Researcher: The target is a surface antigen domain-containing protein from Stappiaceae, and the binder is a nanobody.
Target sequence: MLAACSPTASVKPDAQSNTVLTNQDQRLARGAFQNALEKSMSGKSVTWKNAATGASGSITPVKTWKTSAGVYCREYRERIRLASGQSQTNKGSACRSKGGTWQTA
Starting binder sequence: QVQLQESGGGLVQPGGSLRLSCIASGRTSGTHAMGWFRQVPGKERTFVSGIDLDDGSTYYVNSVKGRFTISRDRAKNTVYLQMNSLKPEDTAVYYCAANEKYRPEQYWGQGTQVTVSS

Modeller: Every effect reported here rests on an interface score computed by a structure prediction model, and the structures are computed too; nothing is measured.

Researcher: The first round makes one change in the binder's CDR3 loop, Pro104Val. How does it fare?

Modeller: It ranks far worse than the starting design, which stays the running best. Counting straight along the chain, the binder's Pro104 sits against Ala32 on a target helix. With valine, the model settles on no reliable pose. Valine is also small and greasy, so the contacts don't explain the drop.

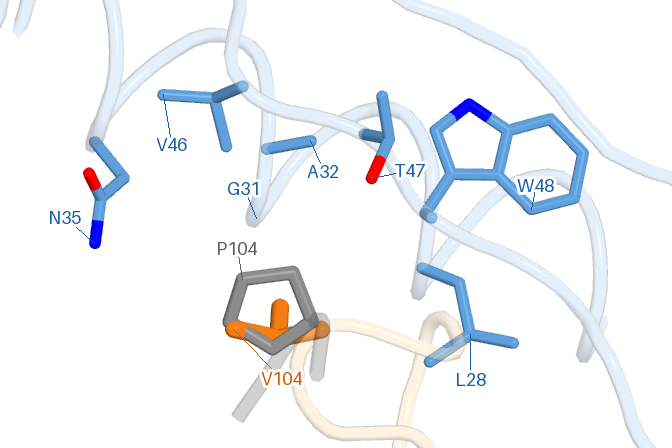
Pro104Val, with the old side chain in gray, the new one in orange and target residues Leu28, Gly31, Ala32, Asn35, Val46, Thr47 and Trp48 in blue, the variant laid onto the earlier pose. In every panel, a dashed line is a polar contact in that particular model; the text counts only contacts that most of the models share.

Researcher: Next is Ala98Asn, also in CDR3. What happens?

Modeller: This ranks far worse, and the running best is unchanged. The binder's Ala98 only grazes the target's Ala51, and the asparagine version has no dependable pose. A larger, polar side chain probably suits this small, apolar neighbor poorly.

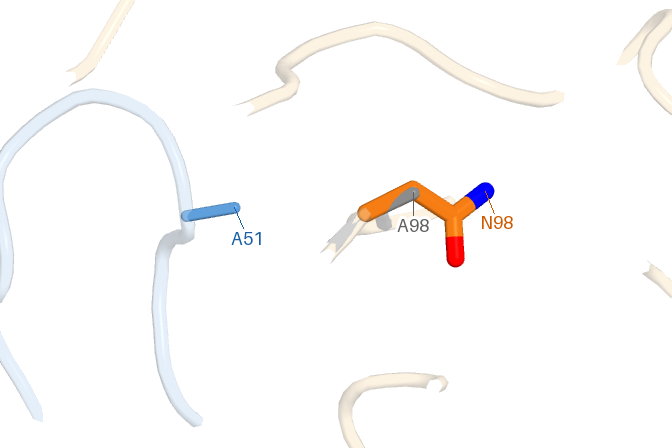
Ala98Asn beside the target's Ala51, the variant laid onto the earlier pose.

Researcher: And Pro104His, back at the first position?

Modeller: Histidine ranks far worse as well, so the starting design remains the running best. Proline's contact with the target's Ala32 has no trustworthy replacement, because the predicted pose is unsettled. Histidine's extra size and polarity may be a poor match for that alanine.

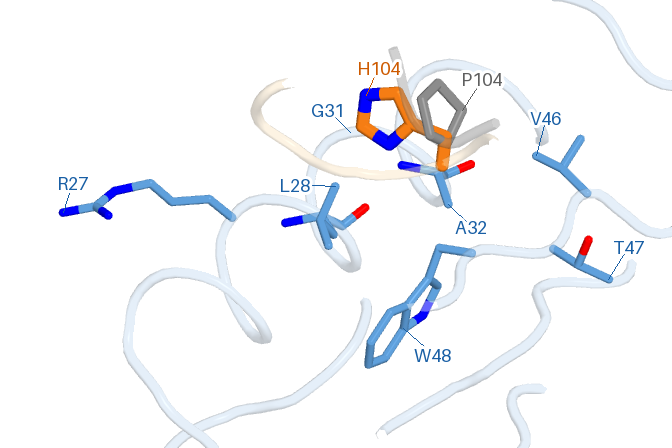
Pro104His with target residues Arg27, Leu28, Gly31, Ala32, Val46, Thr47 and Trp48, the variant laid onto the earlier pose.

Researcher: The next round joins three changes, His32Thr/Thr58Lys/Glu105Asp, in CDR1, CDR2 and CDR3. Where does it land?

Modeller: It ranks better and becomes the running best. Residue 32 keeps its backbone hydrogen bond to the target's Gln24, and threonine's side chain adds another. The binder's Asp52 also gains a hydrogen bond to Gln24, while its Asn99 loses its packing against the target's Asn50. Residues 58 and 105 have no steady target contact before or after. The new polar contacts at Gln24 may help, but the three changes aren't separated.

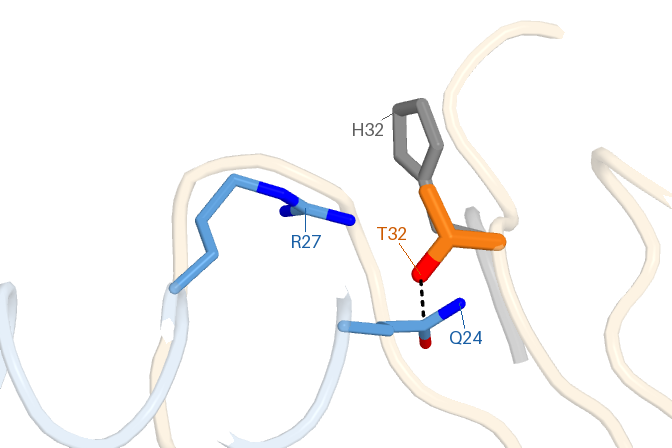
His32Thr near target residues Gln24 and Arg27.

Researcher: On that background, what about Ile51Leu/Asp54Asn in CDR2 with Ala97Ser in CDR3?

Modeller: The trio ranks far worse and is not carried forward. Before the change, Ile51 lightly meets the target's Ala52, Asp54 lies near its Gln24 and Arg27, and Ala97 brushes its Ala51. No reliable pose replaces these. Asp54Asn removes a negative charge near Arg27, which may hurt, though any of the three could be responsible.

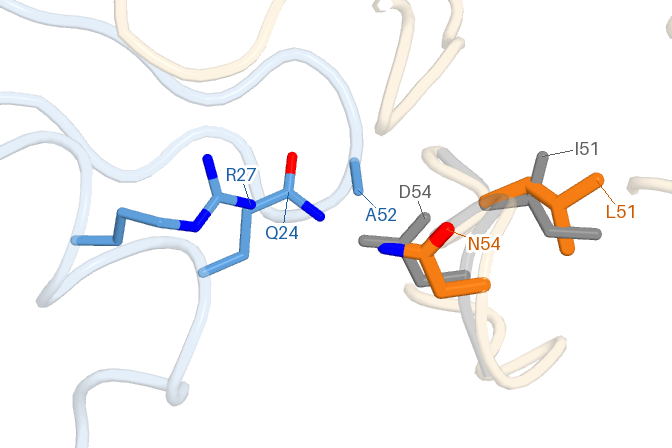
Asp54Asn and Ile51Leu with target residues Gln24, Arg27 and Ala52, the variant laid onto the earlier pose.

Researcher: Ala98 comes up again, this time as Ala98Pro. Does it rank differently from asparagine?

Modeller: No, it also ranks far worse, leaving the running best in place. The slight contact with the target's Ala51 gives way to an uncertain pose. Proline is bulkier and stiffens the backbone, so this tight spot may not accommodate it.

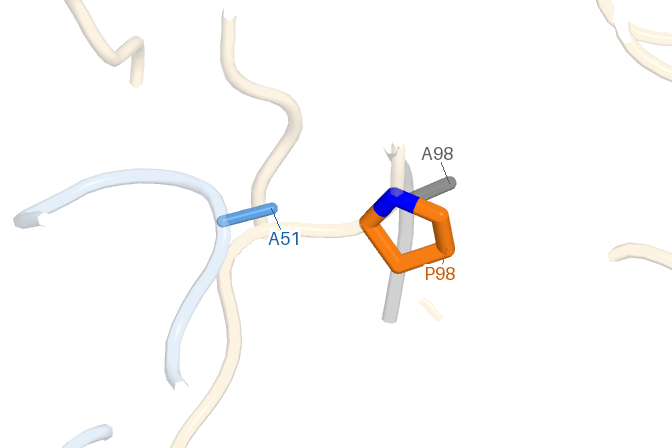
Ala98Pro beside the target's Ala51, the variant laid onto the earlier pose.

Researcher: Then Ile51Val/Asn99Ser/Lys101Arg, one change in CDR2 and two in CDR3?

Modeller: Together they rank far worse, and the running best holds. The binder's Asn99 uses its side chain to hydrogen-bond the backbone of the target's Lys49 and Ala51. Ile51 and Lys101 make only slight contacts, with Ala52 and Arg27. The new pose can't be trusted. Serine's shorter side chain may not reach as asparagine does, but the round doesn't isolate it.

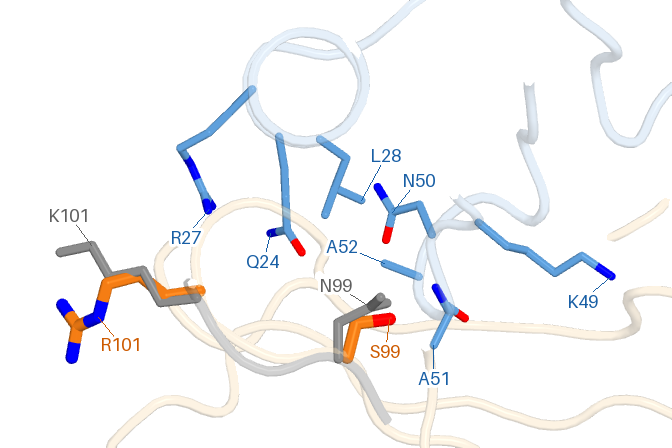
Asn99Ser and Lys101Arg with target residues Gln24, Arg27, Leu28, Lys49, Asn50, Ala51 and Ala52, the variant laid onto the earlier pose.

Researcher: What does Gly50Glu do in CDR2?

Modeller: It ranks far worse; the running best stays. Gly50 lies close to the target's Ala51 and Ala52 with no side chain of its own. Glutamate brings bulk and charge to that apolar pair, a likely reason the model finds no firm pose.

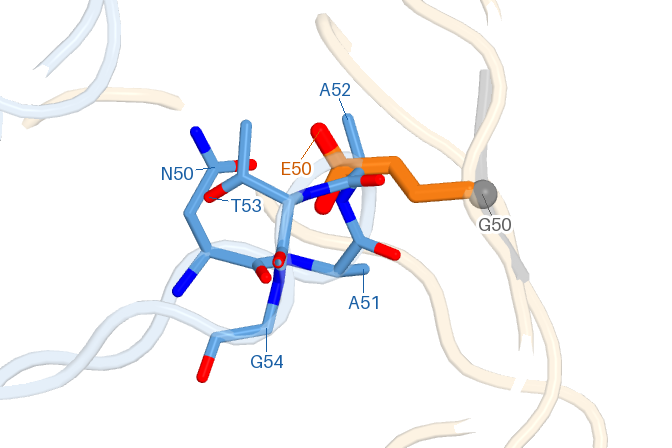
Gly50Glu with target residues Asn50, Ala51, Ala52, Thr53 and Gly54, the variant laid onto the earlier pose.

Researcher: Would an aromatic suit CDR3 at Ala97Phe?

Modeller: Not by this prediction: it ranks far worse and is dropped. Ala97 has just a glancing contact with the target's Ala51, and phenylalanine yields no clear pose. Its size is the likeliest problem.

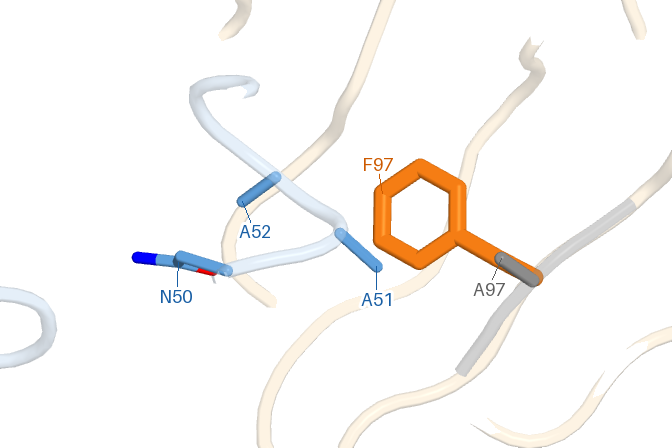
Ala97Phe with target residues Asn50, Ala51 and Ala52, the variant laid onto the earlier pose.

Researcher: The following round has Gly50Trp/Ile51Trp in CDR2 and Lys101Asp in CDR3. How does that compare?

Modeller: It ranks far worse, so the running best is kept. Gly50 and Ile51 sit lightly by the target's Ala51 and Ala52, and Lys101 by its Arg27. None of these contacts can be followed into a reliable new pose. Two bulky tryptophans may crowd the alanines, but the changes come as a set.

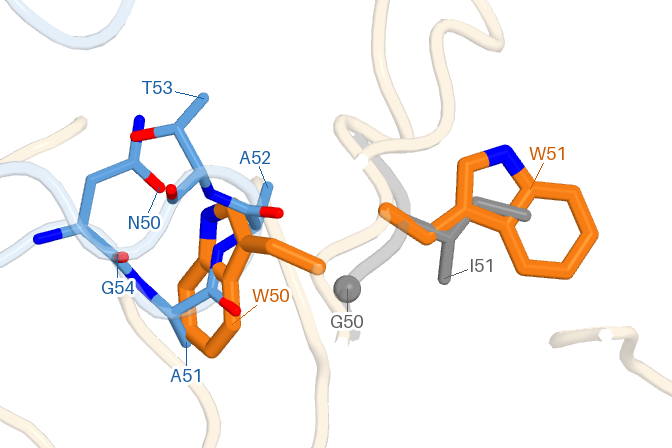
Gly50Trp and Ile51Trp with target residues Asn50, Ala51, Ala52, Thr53 and Gly54, the variant laid onto the earlier pose.

Researcher: And Gly35Arg/Ile51Leu/Tyr59Phe, spanning CDR1 and CDR2?

Modeller: This set ranks far worse too, and nothing is carried forward. Tyr59 is the main contact of the three, lying against the target's Thr22, Ala52 and Thr53. Gly35 and Ile51 touch Ala51 and Ala52 only lightly. The pose is lost; arginine's bulk and charge near Ala51 could be to blame, but so could the other changes.

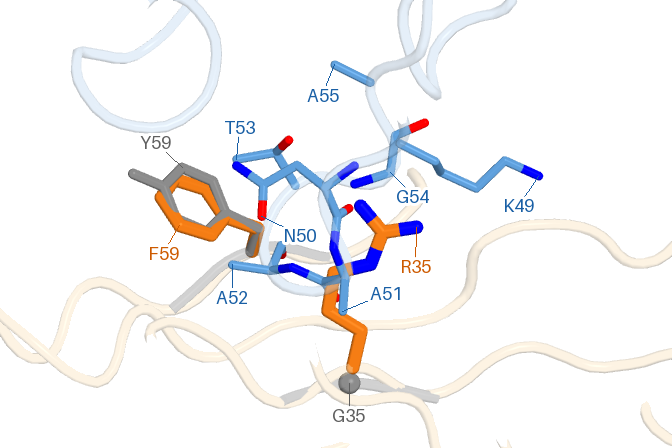
Tyr59Phe and Gly35Arg with target residues Lys49, Asn50, Ala51, Ala52, Thr53, Gly54 and Ala55, the variant laid onto the earlier pose.

Researcher: Next, Gln106Ala shortens a CDR3 side chain. What is the result?

Modeller: It ranks better and is the new running best. Gln106 rests on the target's Lys49 and Ala51, whereas Ala106 only skims Lys49. Yet Pro104 gains a backbone-to-backbone hydrogen bond with Lys49, Asp105 hydrogen-bonds to Thr47, and Trp108 now packs against Lys49. The Gln24 hydrogen bonds from Thr32's backbone and from Asp52 disappear. Perhaps the smaller side chain lets its neighbors come closer.

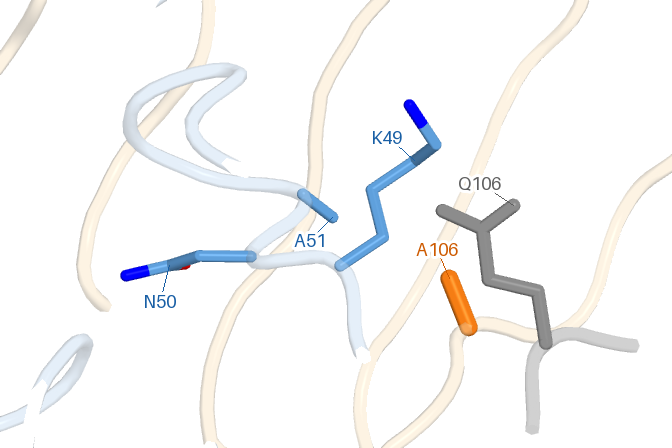
Gln106Ala with target residues Lys49, Asn50 and Ala51.

Researcher: With alanine in place, how does Gly50Ser/Asp52Tyr/Asn99Leu do?

Modeller: It ranks far worse, and the running best stands. Asn99's side-chain hydrogen bonds to the backbone of the target's Lys49 and Ala51 are something leucine can't make, which may contribute. Gly50 and Asp52 have only light contacts, around Ala51, Ala52 and Gln24. With no sound pose and three changes at once, the cause stays open.

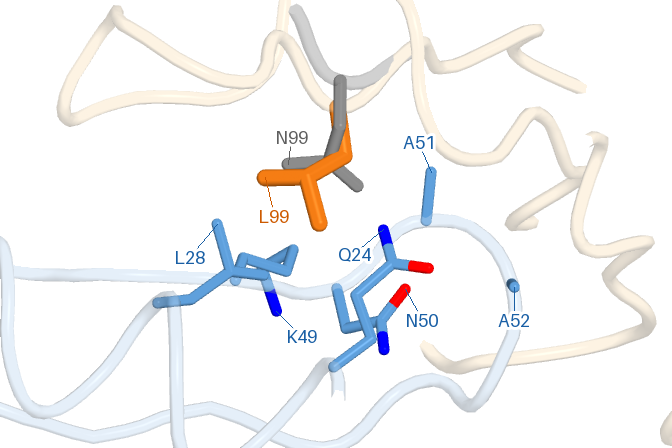
Asn99Leu with target residues Gln24, Leu28, Lys49, Asn50, Ala51 and Ala52, the variant laid onto the earlier pose.

Researcher: Tyr59Asp now tests CDR2 residue 59 alone. What does it show?

Modeller: It ranks far worse and isn't kept. The pose shifts: Asp59 leaves the target's Thr22, Ala52 and Thr53 and sits against its Lys44 instead. Aspartate has no aromatic ring to cover the old patch, and opposite charges may favor the new partner.

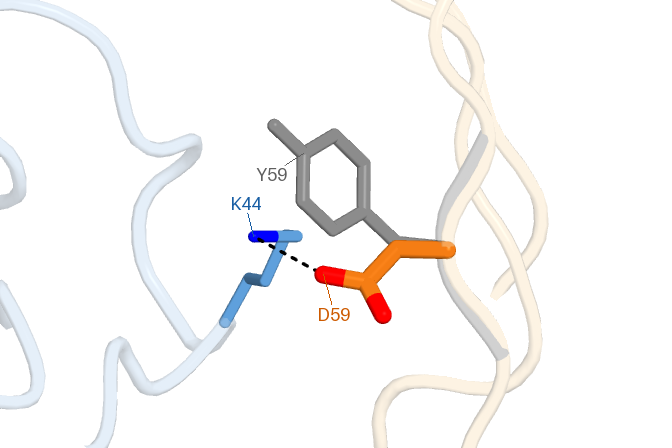
Tyr59Asp near the target's Lys44, the old binder laid onto the new pose.

Researcher: If alanine works at 106, what about a large aromatic there, Ala106Tyr?

Modeller: Tyrosine ranks worse, so alanine stays in the running best. It gains plenty for itself, packing on the target's Lys49, Asn50 and Ala51 and hydrogen-bonding to Asn50's backbone. But the pose shifts, and the binder's Phe37 loses Lys49 and Ala51 while Pro104 loses Ala32. The bulk probably costs more contact nearby than it adds.

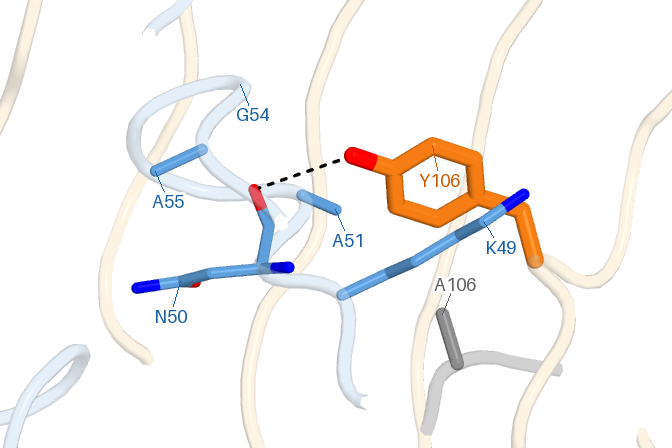
Ala106Tyr with target residues Lys49, Asn50, Ala51, Gly54 and Ala55.

Researcher: Arg103Met removes a positive charge from CDR3. Does that matter?

Modeller: Hardly: it ranks level with the running best, which is retained. Both side chains make the same faint contact with the target's Leu28, so the charge seems to do little here.

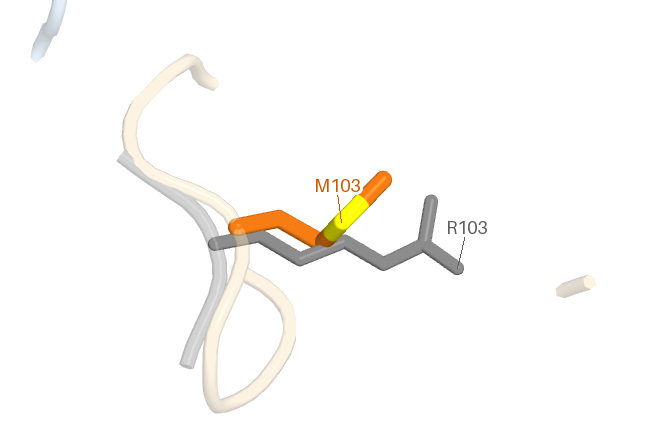
Arg103Met, with no target residue close enough to be drawn.

Researcher: Then Thr32Ser/Gly35Asp in CDR1 with Asn99His in CDR3?

Modeller: That combination ranks far worse; the running best is unchanged. Thr32 hydrogen-bonds to the target's Gln24, Asn99 holds the backbone of Lys49 and Ala51, and Gly35 just meets Ala51. The model offers no convincing pose afterwards. A charged aspartate near Ala51 may be unwelcome, but no single change can be blamed.

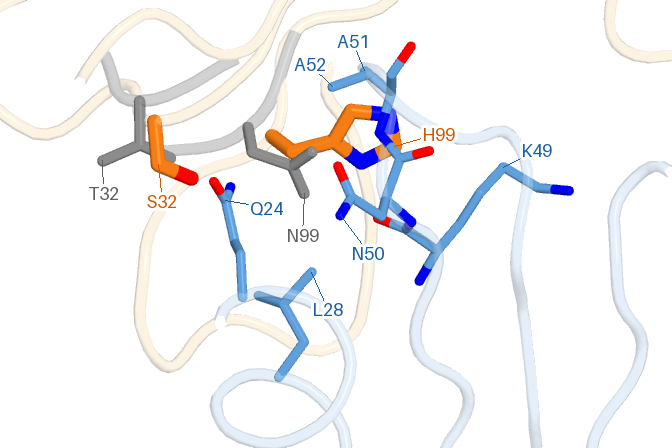
Asn99His and Thr32Ser with target residues Gln24, Leu28, Lys49, Asn50, Ala51 and Ala52, the variant laid onto the earlier pose.

Researcher: Pro104Val returns, now on the current background. Is the answer the same as in the first round?

Modeller: No, this time it ranks better and becomes the running best. Val104 keeps proline's packing on the target's Ala32 and Trp48 and its backbone hydrogen bond with Lys49, and adds Gly31. A greasy side chain fits these neighbors. The surrounding changes evidently matter, though which of them makes valine acceptable is unknown.

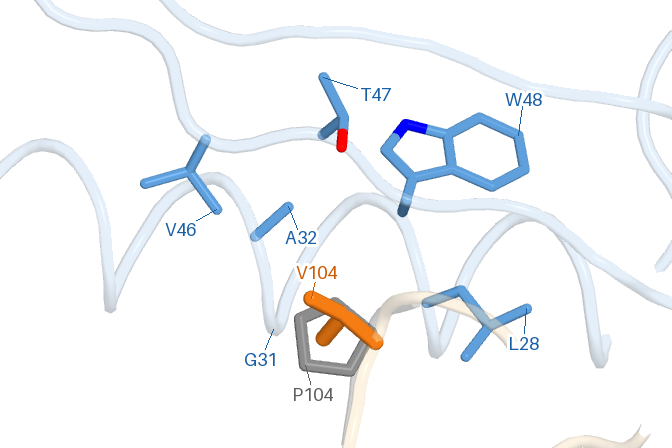
Pro104Val with target residues Leu28, Gly31, Ala32, Val46, Thr47 and Trp48.

Researcher: So which design finishes on top?

Modeller: The one from that round, carrying His32Thr/Thr58Lys/Pro104Val/Glu105Asp/Gln106Ala. It ranks far better than the starting design, with a confident predicted interface.
Final binder sequence: QVQLQESGGGLVQPGGSLRLSCIASGRTSGTTAMGWFRQVPGKERTFVSGIDLDDGSKYYVNSVKGRFTISRDRAKNTVYLQMNSLKPEDTAVYYCAANEKYRVDAYWGQGTQVTVSS

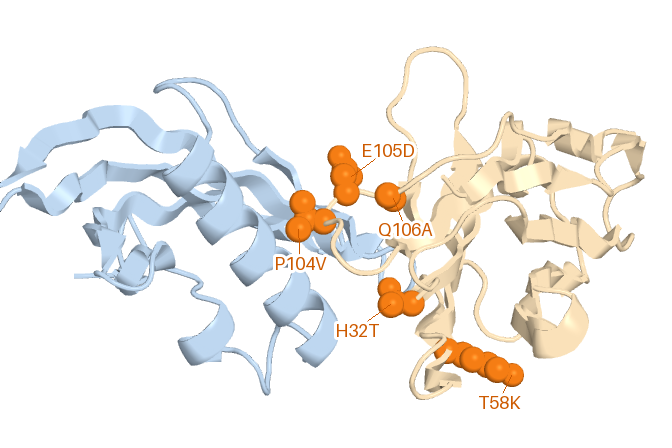
The whole final complex, with the target in pale blue, the binder in pale orange and the side chains that differ from the start as orange spheres.

Researcher: What does this target want from a binder?

Modeller: The predictions favor aromatic cover over the target's 51–54 loop and Lys49. The binder's Phe37, Phe47 and Trp108 supply it untested, alongside Tyr59, where aspartate fails alone. Asn99 looks worth keeping for its hydrogen bonds to the target's backbone; serine, leucine and histidine all fail there, though always in company.

Residue 106 should be small, since alanine outranks both glutamine and tyrosine. Residue 104 favors a compact, greasy side chain, but valine helps only on the later background. Asp105 can reach Thr47, and Glu44 forms a salt bridge with Arg81, though neither is tested alone in that role.

Bulk is best avoided where the binder runs close to Ala51 and Ala52: glutamate at Gly50, phenylalanine at Ala97, and asparagine or proline at Ala98 each fail alone. Residue 103 looks free to vary, at least between arginine and methionine.